# Nanobody designs against V-type proton ATPase subunit F 1

The target was V-type proton ATPase subunit F 1 from Drosophila melanogaster.

Target sequence: MALHSAIKGKLISVIGDEDTCVGFLLGGVGEINKNRHPNFMVVDKNTAVSELEDCFKRFLKRDDIDIILINQNCAELIRHVIDAHTSPVPAVLEIPSKDHPYDASKDSILRRARGMFNPEDLVR

Starting nanobody, numbered sequentially along the chain: EVQLVESGGGVVQPGGSLRLSCAASGFTISEQTNYWYRQAAGIERELIAAILRSGKARYVDSVKGRFTISRDNSENTMYLQMNSLRAEDTGLYYCATLIKPPDGYDAIYWGQGTLVTVSS

All structures were modeled, and the binding effects estimated from them have not been tested by experiment.

1. With Y105R+I108M, both in the binder's CDR3, predicted affinity rose over the starting design. Arg105 lay against the target's His37 and Arg58 as the tyrosine had, although this brought two positive charges close together. Met108 kept the isoleucine's contact with target Ile32 and exchanged Pro38 for Phe40. A flexible methionine may suit that hydrophobic patch, but neither change was tried alone. This design became the reference.

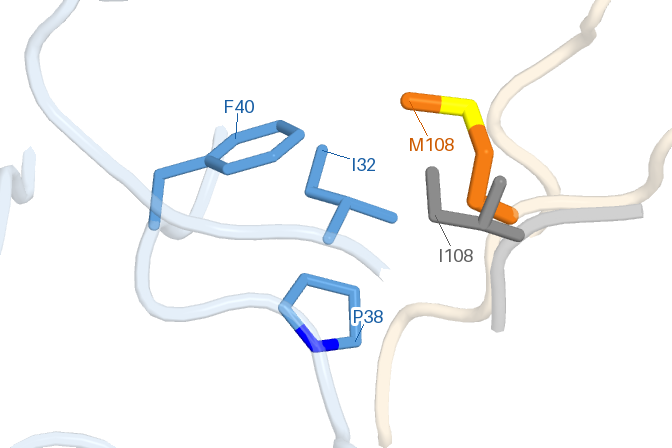
I108M with target Ile32, Pro38 and Phe40, showing the old side chain in gray, the new in orange and target residues in blue. Each close-up shows one of several predicted models, with close polar atoms joined by dashes; a bond that most other predictions lack is treated as absent in the text.

2. T33I, in CDR1, made predicted binding weaker than that of the reference. Thr33 had touched target Glu18 and hydrogen-bonded to it. Isoleucine, which has no hydroxyl, lost the bond while reaching target Val22 and Val42. The salt bridge from binder Arg53 to Glu18 also disappeared, so in this setting the added nonpolar contact apparently did not repay the polar losses.

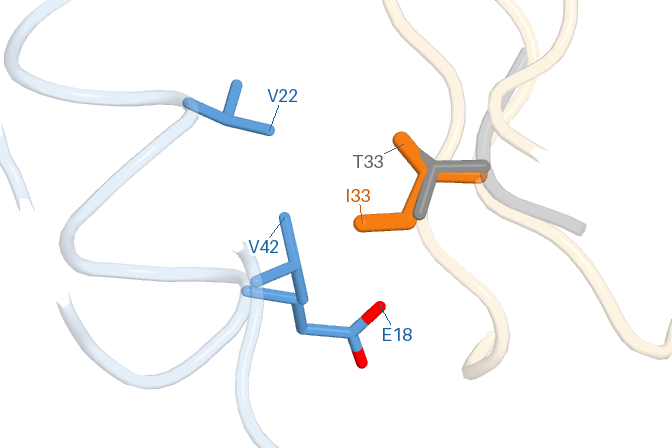
T33I with target Glu18, Val22 and Val42.

3. Computed binding went down with T33I+R58M. Ile33 again traded the hydrogen bond to target Glu18 for contact with Val22 and Val42. In CDR2, the binder's Arg58 had formed a salt bridge with target Asp19 while resting on Val22 and Leu26, and methionine preserved only the nonpolar part. New hydrogen bonds from binder Lys100 to target Val42 and Thr47 were evidently too little to compensate.

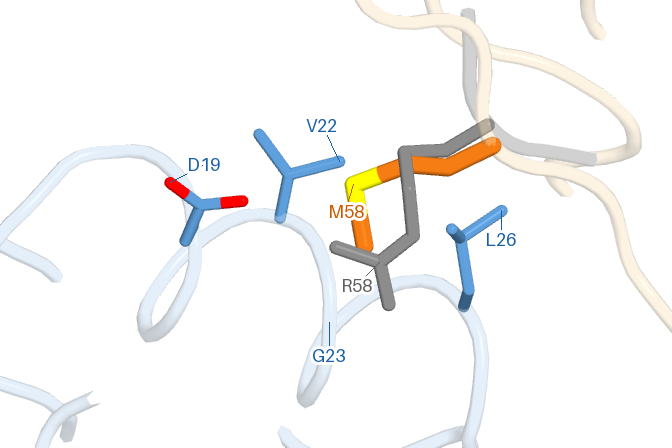
R58M with target Asp19, Val22 and Leu26.

4. R58M alone was also expected to give a weaker binder. Met58 still covered Val22 and Leu26 on the target helix but could not pair with Asp19, and binder Arg53 lost its salt bridge to target Glu18. Arginine probably suited this spot because its long chain could lie across the hydrophobic residues while presenting a positive charge to their acidic neighbors.

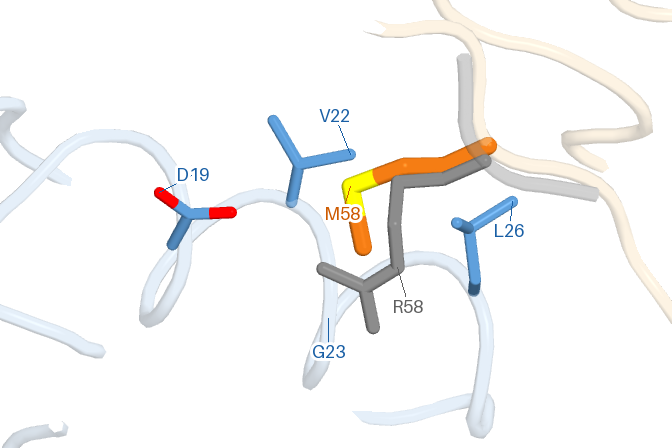
R58M beside target Asp19, Val22, Gly23 and Leu26.

5. Predicted affinity fell with K56Y+R105L+D106F. In CDR2, Lys56 had made a salt bridge with target Asp19, whereas tyrosine found no lasting partner. In CDR3, Leu105 touched target Met41 and Arg58, and Phe106 leaned on target Val42 without the backbone hydrogen bond that Asp106 had made. Either lost polar link could have contributed, but the three effects could not be separated.

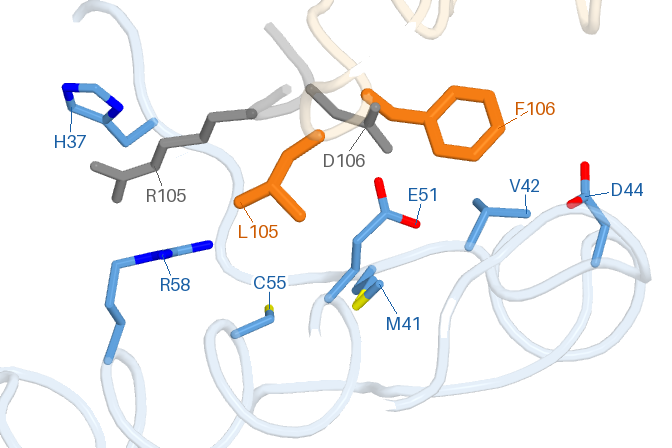
R105L+D106F with target residues including His37, Met41, Val42 and Arg58.

6. R53T, in CDR2, left predicted binding about the same. Arg53 had formed salt bridges with target Glu18 and Asp44. Threonine gave these up, but kept the hydrogen bond from its backbone to Glu18 and added one from its side chain. A small hydroxyl group thus seemed an adequate substitute for the charge. The change was not carried forward.

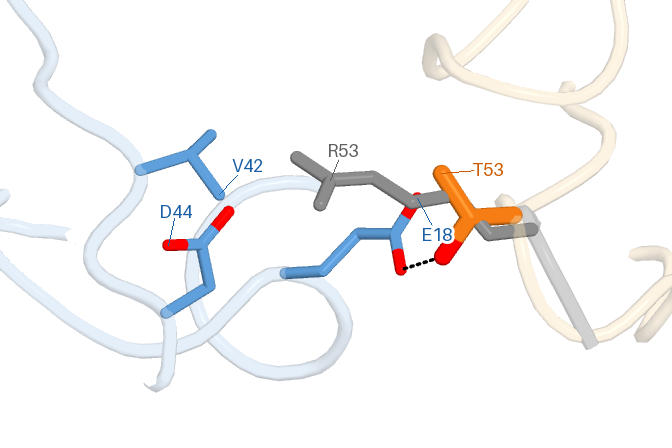
R53T with target Glu18, Val42 and Asp44.

7. T33K lowered the predicted affinity. Lysine touched target Glu18 and Val42, but it lost the threonine's hydrogen bond and formed no salt bridge with Glu18 despite the opposite charge. Binder Leu52 also came away from target Asp19 and Val22, which suggested that the longer side chain disturbed the fit against the helix.

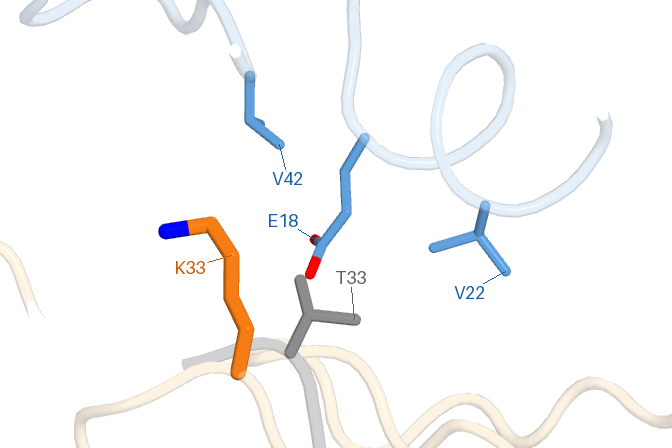
T33K with target Glu18, Val22 and Val42.

8. The design with T33I+R53T+R58M was expected to be a weaker binder than the reference. Thr53 hydrogen-bonded to target Glu18, but Ile33 could not, and the salt bridges from the two arginines to target Glu18, Asp19 and Asp44 were gone. A new one between framework Glu44 and target Lys8 did not make up the difference. The result agreed with the separate tests of T33I and R58M.

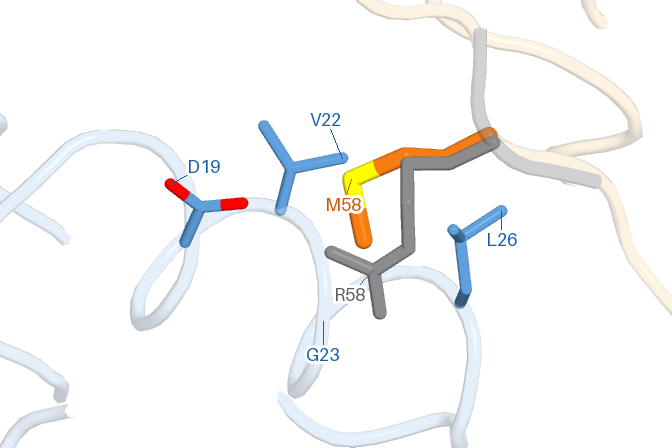
R58M near target Asp19, Val22 and Leu26.

9. With R105I, computed binding hardly moved. Isoleucine removed the positive charge near the target's Arg58, but held no consistent contact with either that residue or His37. Relief of repulsion may have balanced the lost contact, or this CDR3 position may simply have contributed little. The reference kept Arg105.

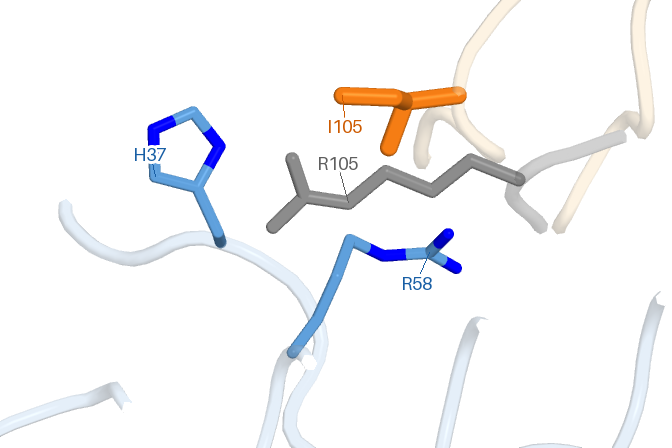
R105I with target His37 and Arg58.

10. T33R+R58F+R105W made predicted binding far weaker. The replaced residues had supplied the hydrogen bond to target Glu18, a salt bridge to Asp19 and contacts with the target's His37 and Arg58. The new design could not be placed reliably on the target, so no contacts were available to explain the drop or to single out one of the three bulky side chains.

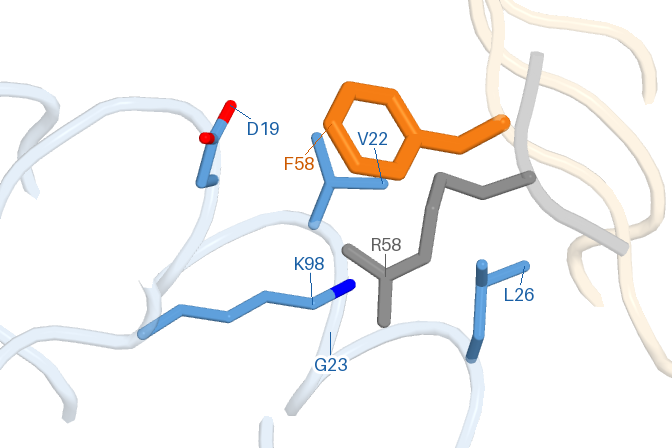
R58F with target Asp19, Val22, Leu26 and Lys98.

11. Predicted affinity was essentially unchanged by R105H. Histidine stayed against the target's Arg58 and hydrogen-bonded to it, ending the close approach of like charges but losing target His37. Elsewhere, binder Lys100 gained a salt bridge to target Glu51 while binder Arg53 lost its own to Glu18. The seemingly better local pairing brought no net benefit and was not kept.

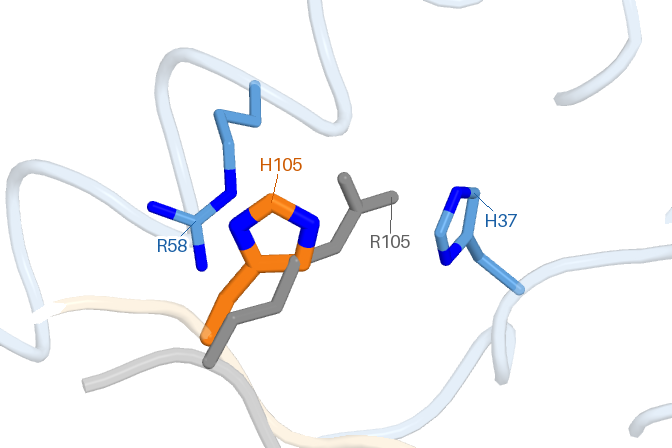
R105H with target His37 and Arg58.

12. G104L, in CDR3, gave about the same computed binding as the reference. Leucine, like glycine, only grazed target Glu51, so the added hydrophobic bulk apparently found little to cover. Nearby, binder Lys100 gained hydrogen bonds to target Val42 and Thr47, while binder Leu98 lost contact with Phe40. Glycine was retained.

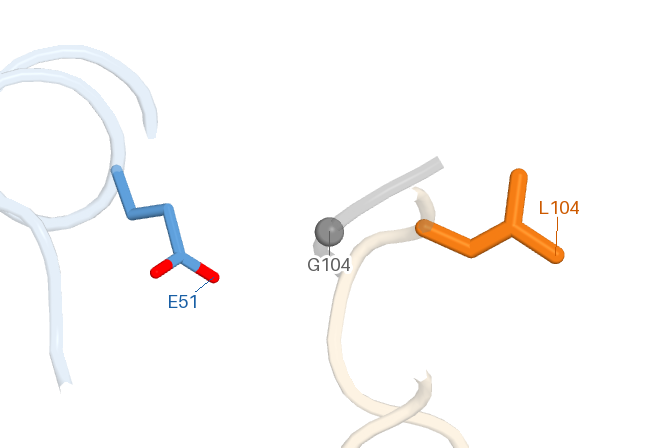
G104L with target Glu51.

13. For R58M+R105E, predicted binding was weaker. Glu105 complemented its surroundings, forming a salt bridge with the target's Arg58 and a hydrogen bond with His37. Binder Met58, however, lost the salt bridge to target Asp19, and binder Leu52 also parted from that residue. Since R58M had been unfavorable alone, it was the likelier cause.

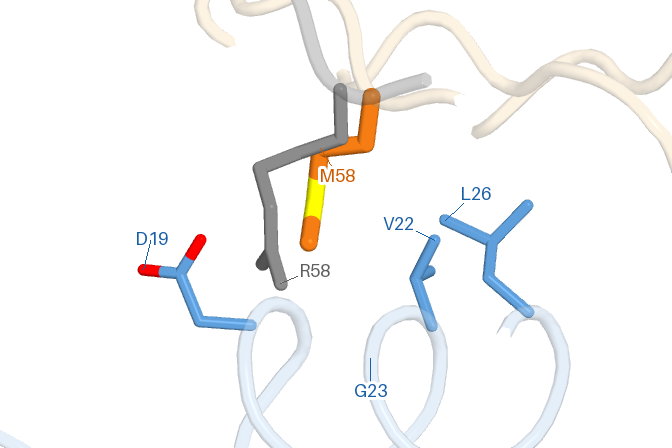
R58M alongside target Asp19, Val22 and Leu26.

14. E31R+T33I+R105I sent computed binding down. Position 31 in CDR1 had no persistent contact as either glutamate or arginine. Ile33 touched target Glu18 and Val42 without a hydrogen bond, and Ile105 rested on the target's Arg58. The binder's own Arg58 lost its salt bridge to Asp19. T33I was a plausible contributor, given design 2, although E31R was never tested separately.

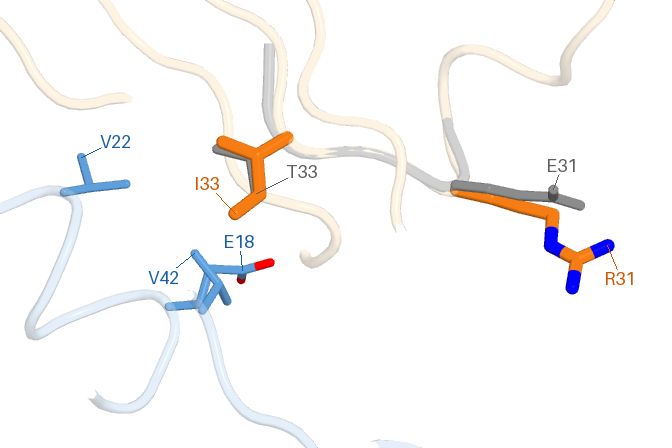
E31R+T33I with target Glu18, Val22 and Val42.

15. With D106Q, in CDR3, computed binding went up. Glutamine kept the aspartate's hydrogen bond to the backbone of target Val42 and also lay against that strand residue, while binder Lys100 gained a salt bridge with target Glu51. The longer, neutral amide may have fitted the strand better, and removing a negative charge near acidic target residues may also have helped. This design became the reference, carrying Y105R+D106Q+I108M.

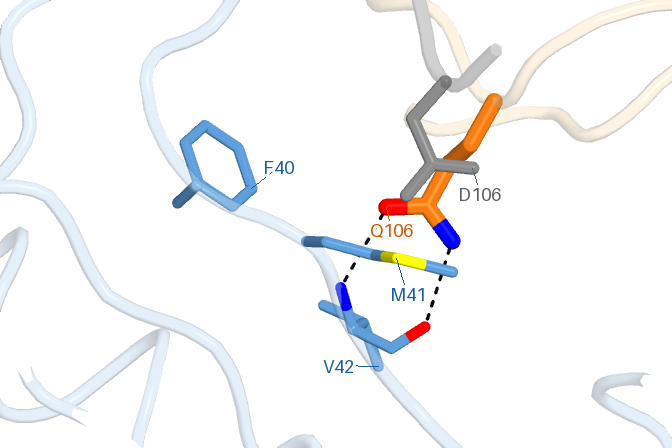
D106Q with target Phe40, Met41 and Val42.

16. A107V left predicted affinity level with the new reference. Alanine had made no regular contact from this CDR3 position, whereas valine reached target Arg36, as did binder Tyr109 and the backbone of Met108. In exchange, Gln106 no longer lay closely against target Val42, and Met108 left Ile32. The loop appeared to have traded one set of contacts for another, and alanine stayed.

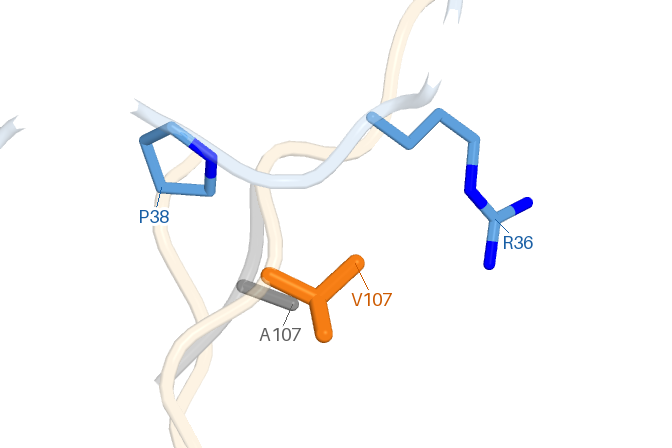
A107V with target Arg36 and Pro38.

17. R53T, now tried alongside Gln106, again made no appreciable difference to predicted binding. Threonine kept the backbone hydrogen bond to target Glu18 and added a side-chain bond and closer contact there, at the cost of the salt bridge to target Asp44. As in design 6, the two ways of meeting this acidic patch seemed equivalent. Arg53 remained.

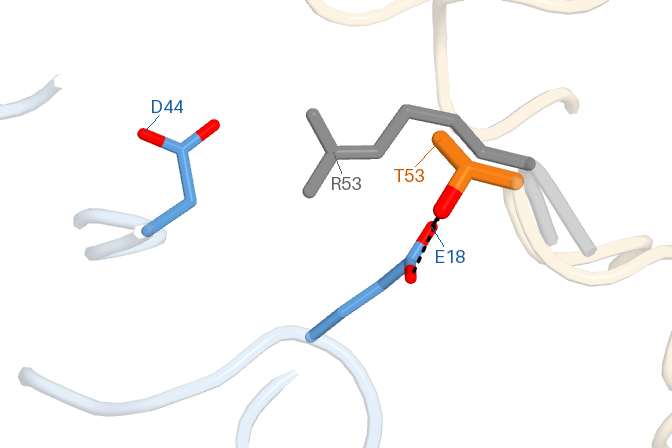
R53T with target Glu18 and Asp44.

18. T33I+A57R+R105I was expected to give a stronger binder. Ile33 left target Glu18 and sat against Val42, while binder Ser54 took up hydrogen bonds to Glu18 through its backbone and side chain. Ile105 touched the target's Arg58 without charge repulsion, and Gln106 gained contact with target Met41. Arg57 in CDR2, like the alanine before it, had no stable partner, so direct contacts did not explain any role it had. Ser54 may have compensated for the bond lost in earlier Ile33 designs, but no single change could be credited. All three were kept.

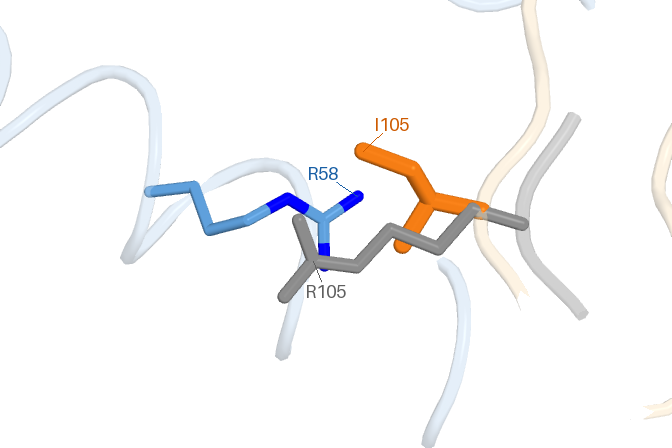
R105I with target Arg58.

Design 18 was the best overall, differing from the start by T33I+A57R+Y105I+D106Q+I108M. Its predicted binding was far stronger than that of the starting nanobody, and its interface was modeled with moderate confidence.

Final sequence: EVQLVESGGGVVQPGGSLRLSCAASGFTISEQINYWYRQAAGIERELIAAILRSGKRRYVDSVKGRFTISRDNSENTMYLQMNSLRAEDTGLYYCATLIKPPDGIQAMYWGQGTLVTVSS

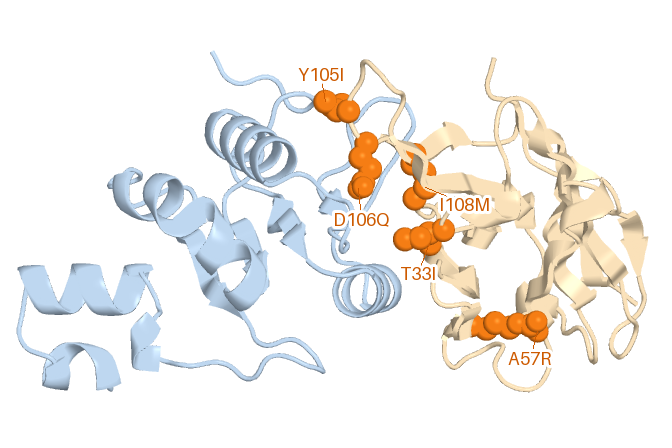
The whole final complex, with the target in pale blue, the binder in pale orange and side chains that differ from the start as orange spheres.

The predictions favored a binder that met both the acidic and the hydrophobic parts of the target helix. Target Glu18 took hydrogen bonds from binder positions 53 and 54, with arginine or threonine serving about equally at 53, and target Asp19 paired with binder Lys56. Binder Tyr35, Leu47, Leu52 and Arg58 covered target Val22, Leu25 and Leu26. Arginine was preferred at binder position 58: every design replacing it had weaker predicted binding, although its salt bridge was absent from the final model and may not be the whole reason.

Along the target's strand and neighboring loop, the predictions favored a neutral hydrogen-bonding glutamine at binder position 106, the only change that helped when made alone. Hydrophobic Leu98, Met108 and Trp110 accompanied it, covering target Ile32, Phe40 and Val42. Binder position 105 accepted arginine, histidine or isoleucine, and extra bulk at 104 or 107 brought no gain.

Binder position 33 depended on context. Threonine was preferred in the earlier designs, and isoleucine appeared in an improved design only together with Arg57, Ile105 and Gln106, where Ser54 engaged target Glu18. The predictions argued against long, positive side chains at 33, and against exchanging polar links to target Glu18 and Asp19 for hydrophobic contact alone.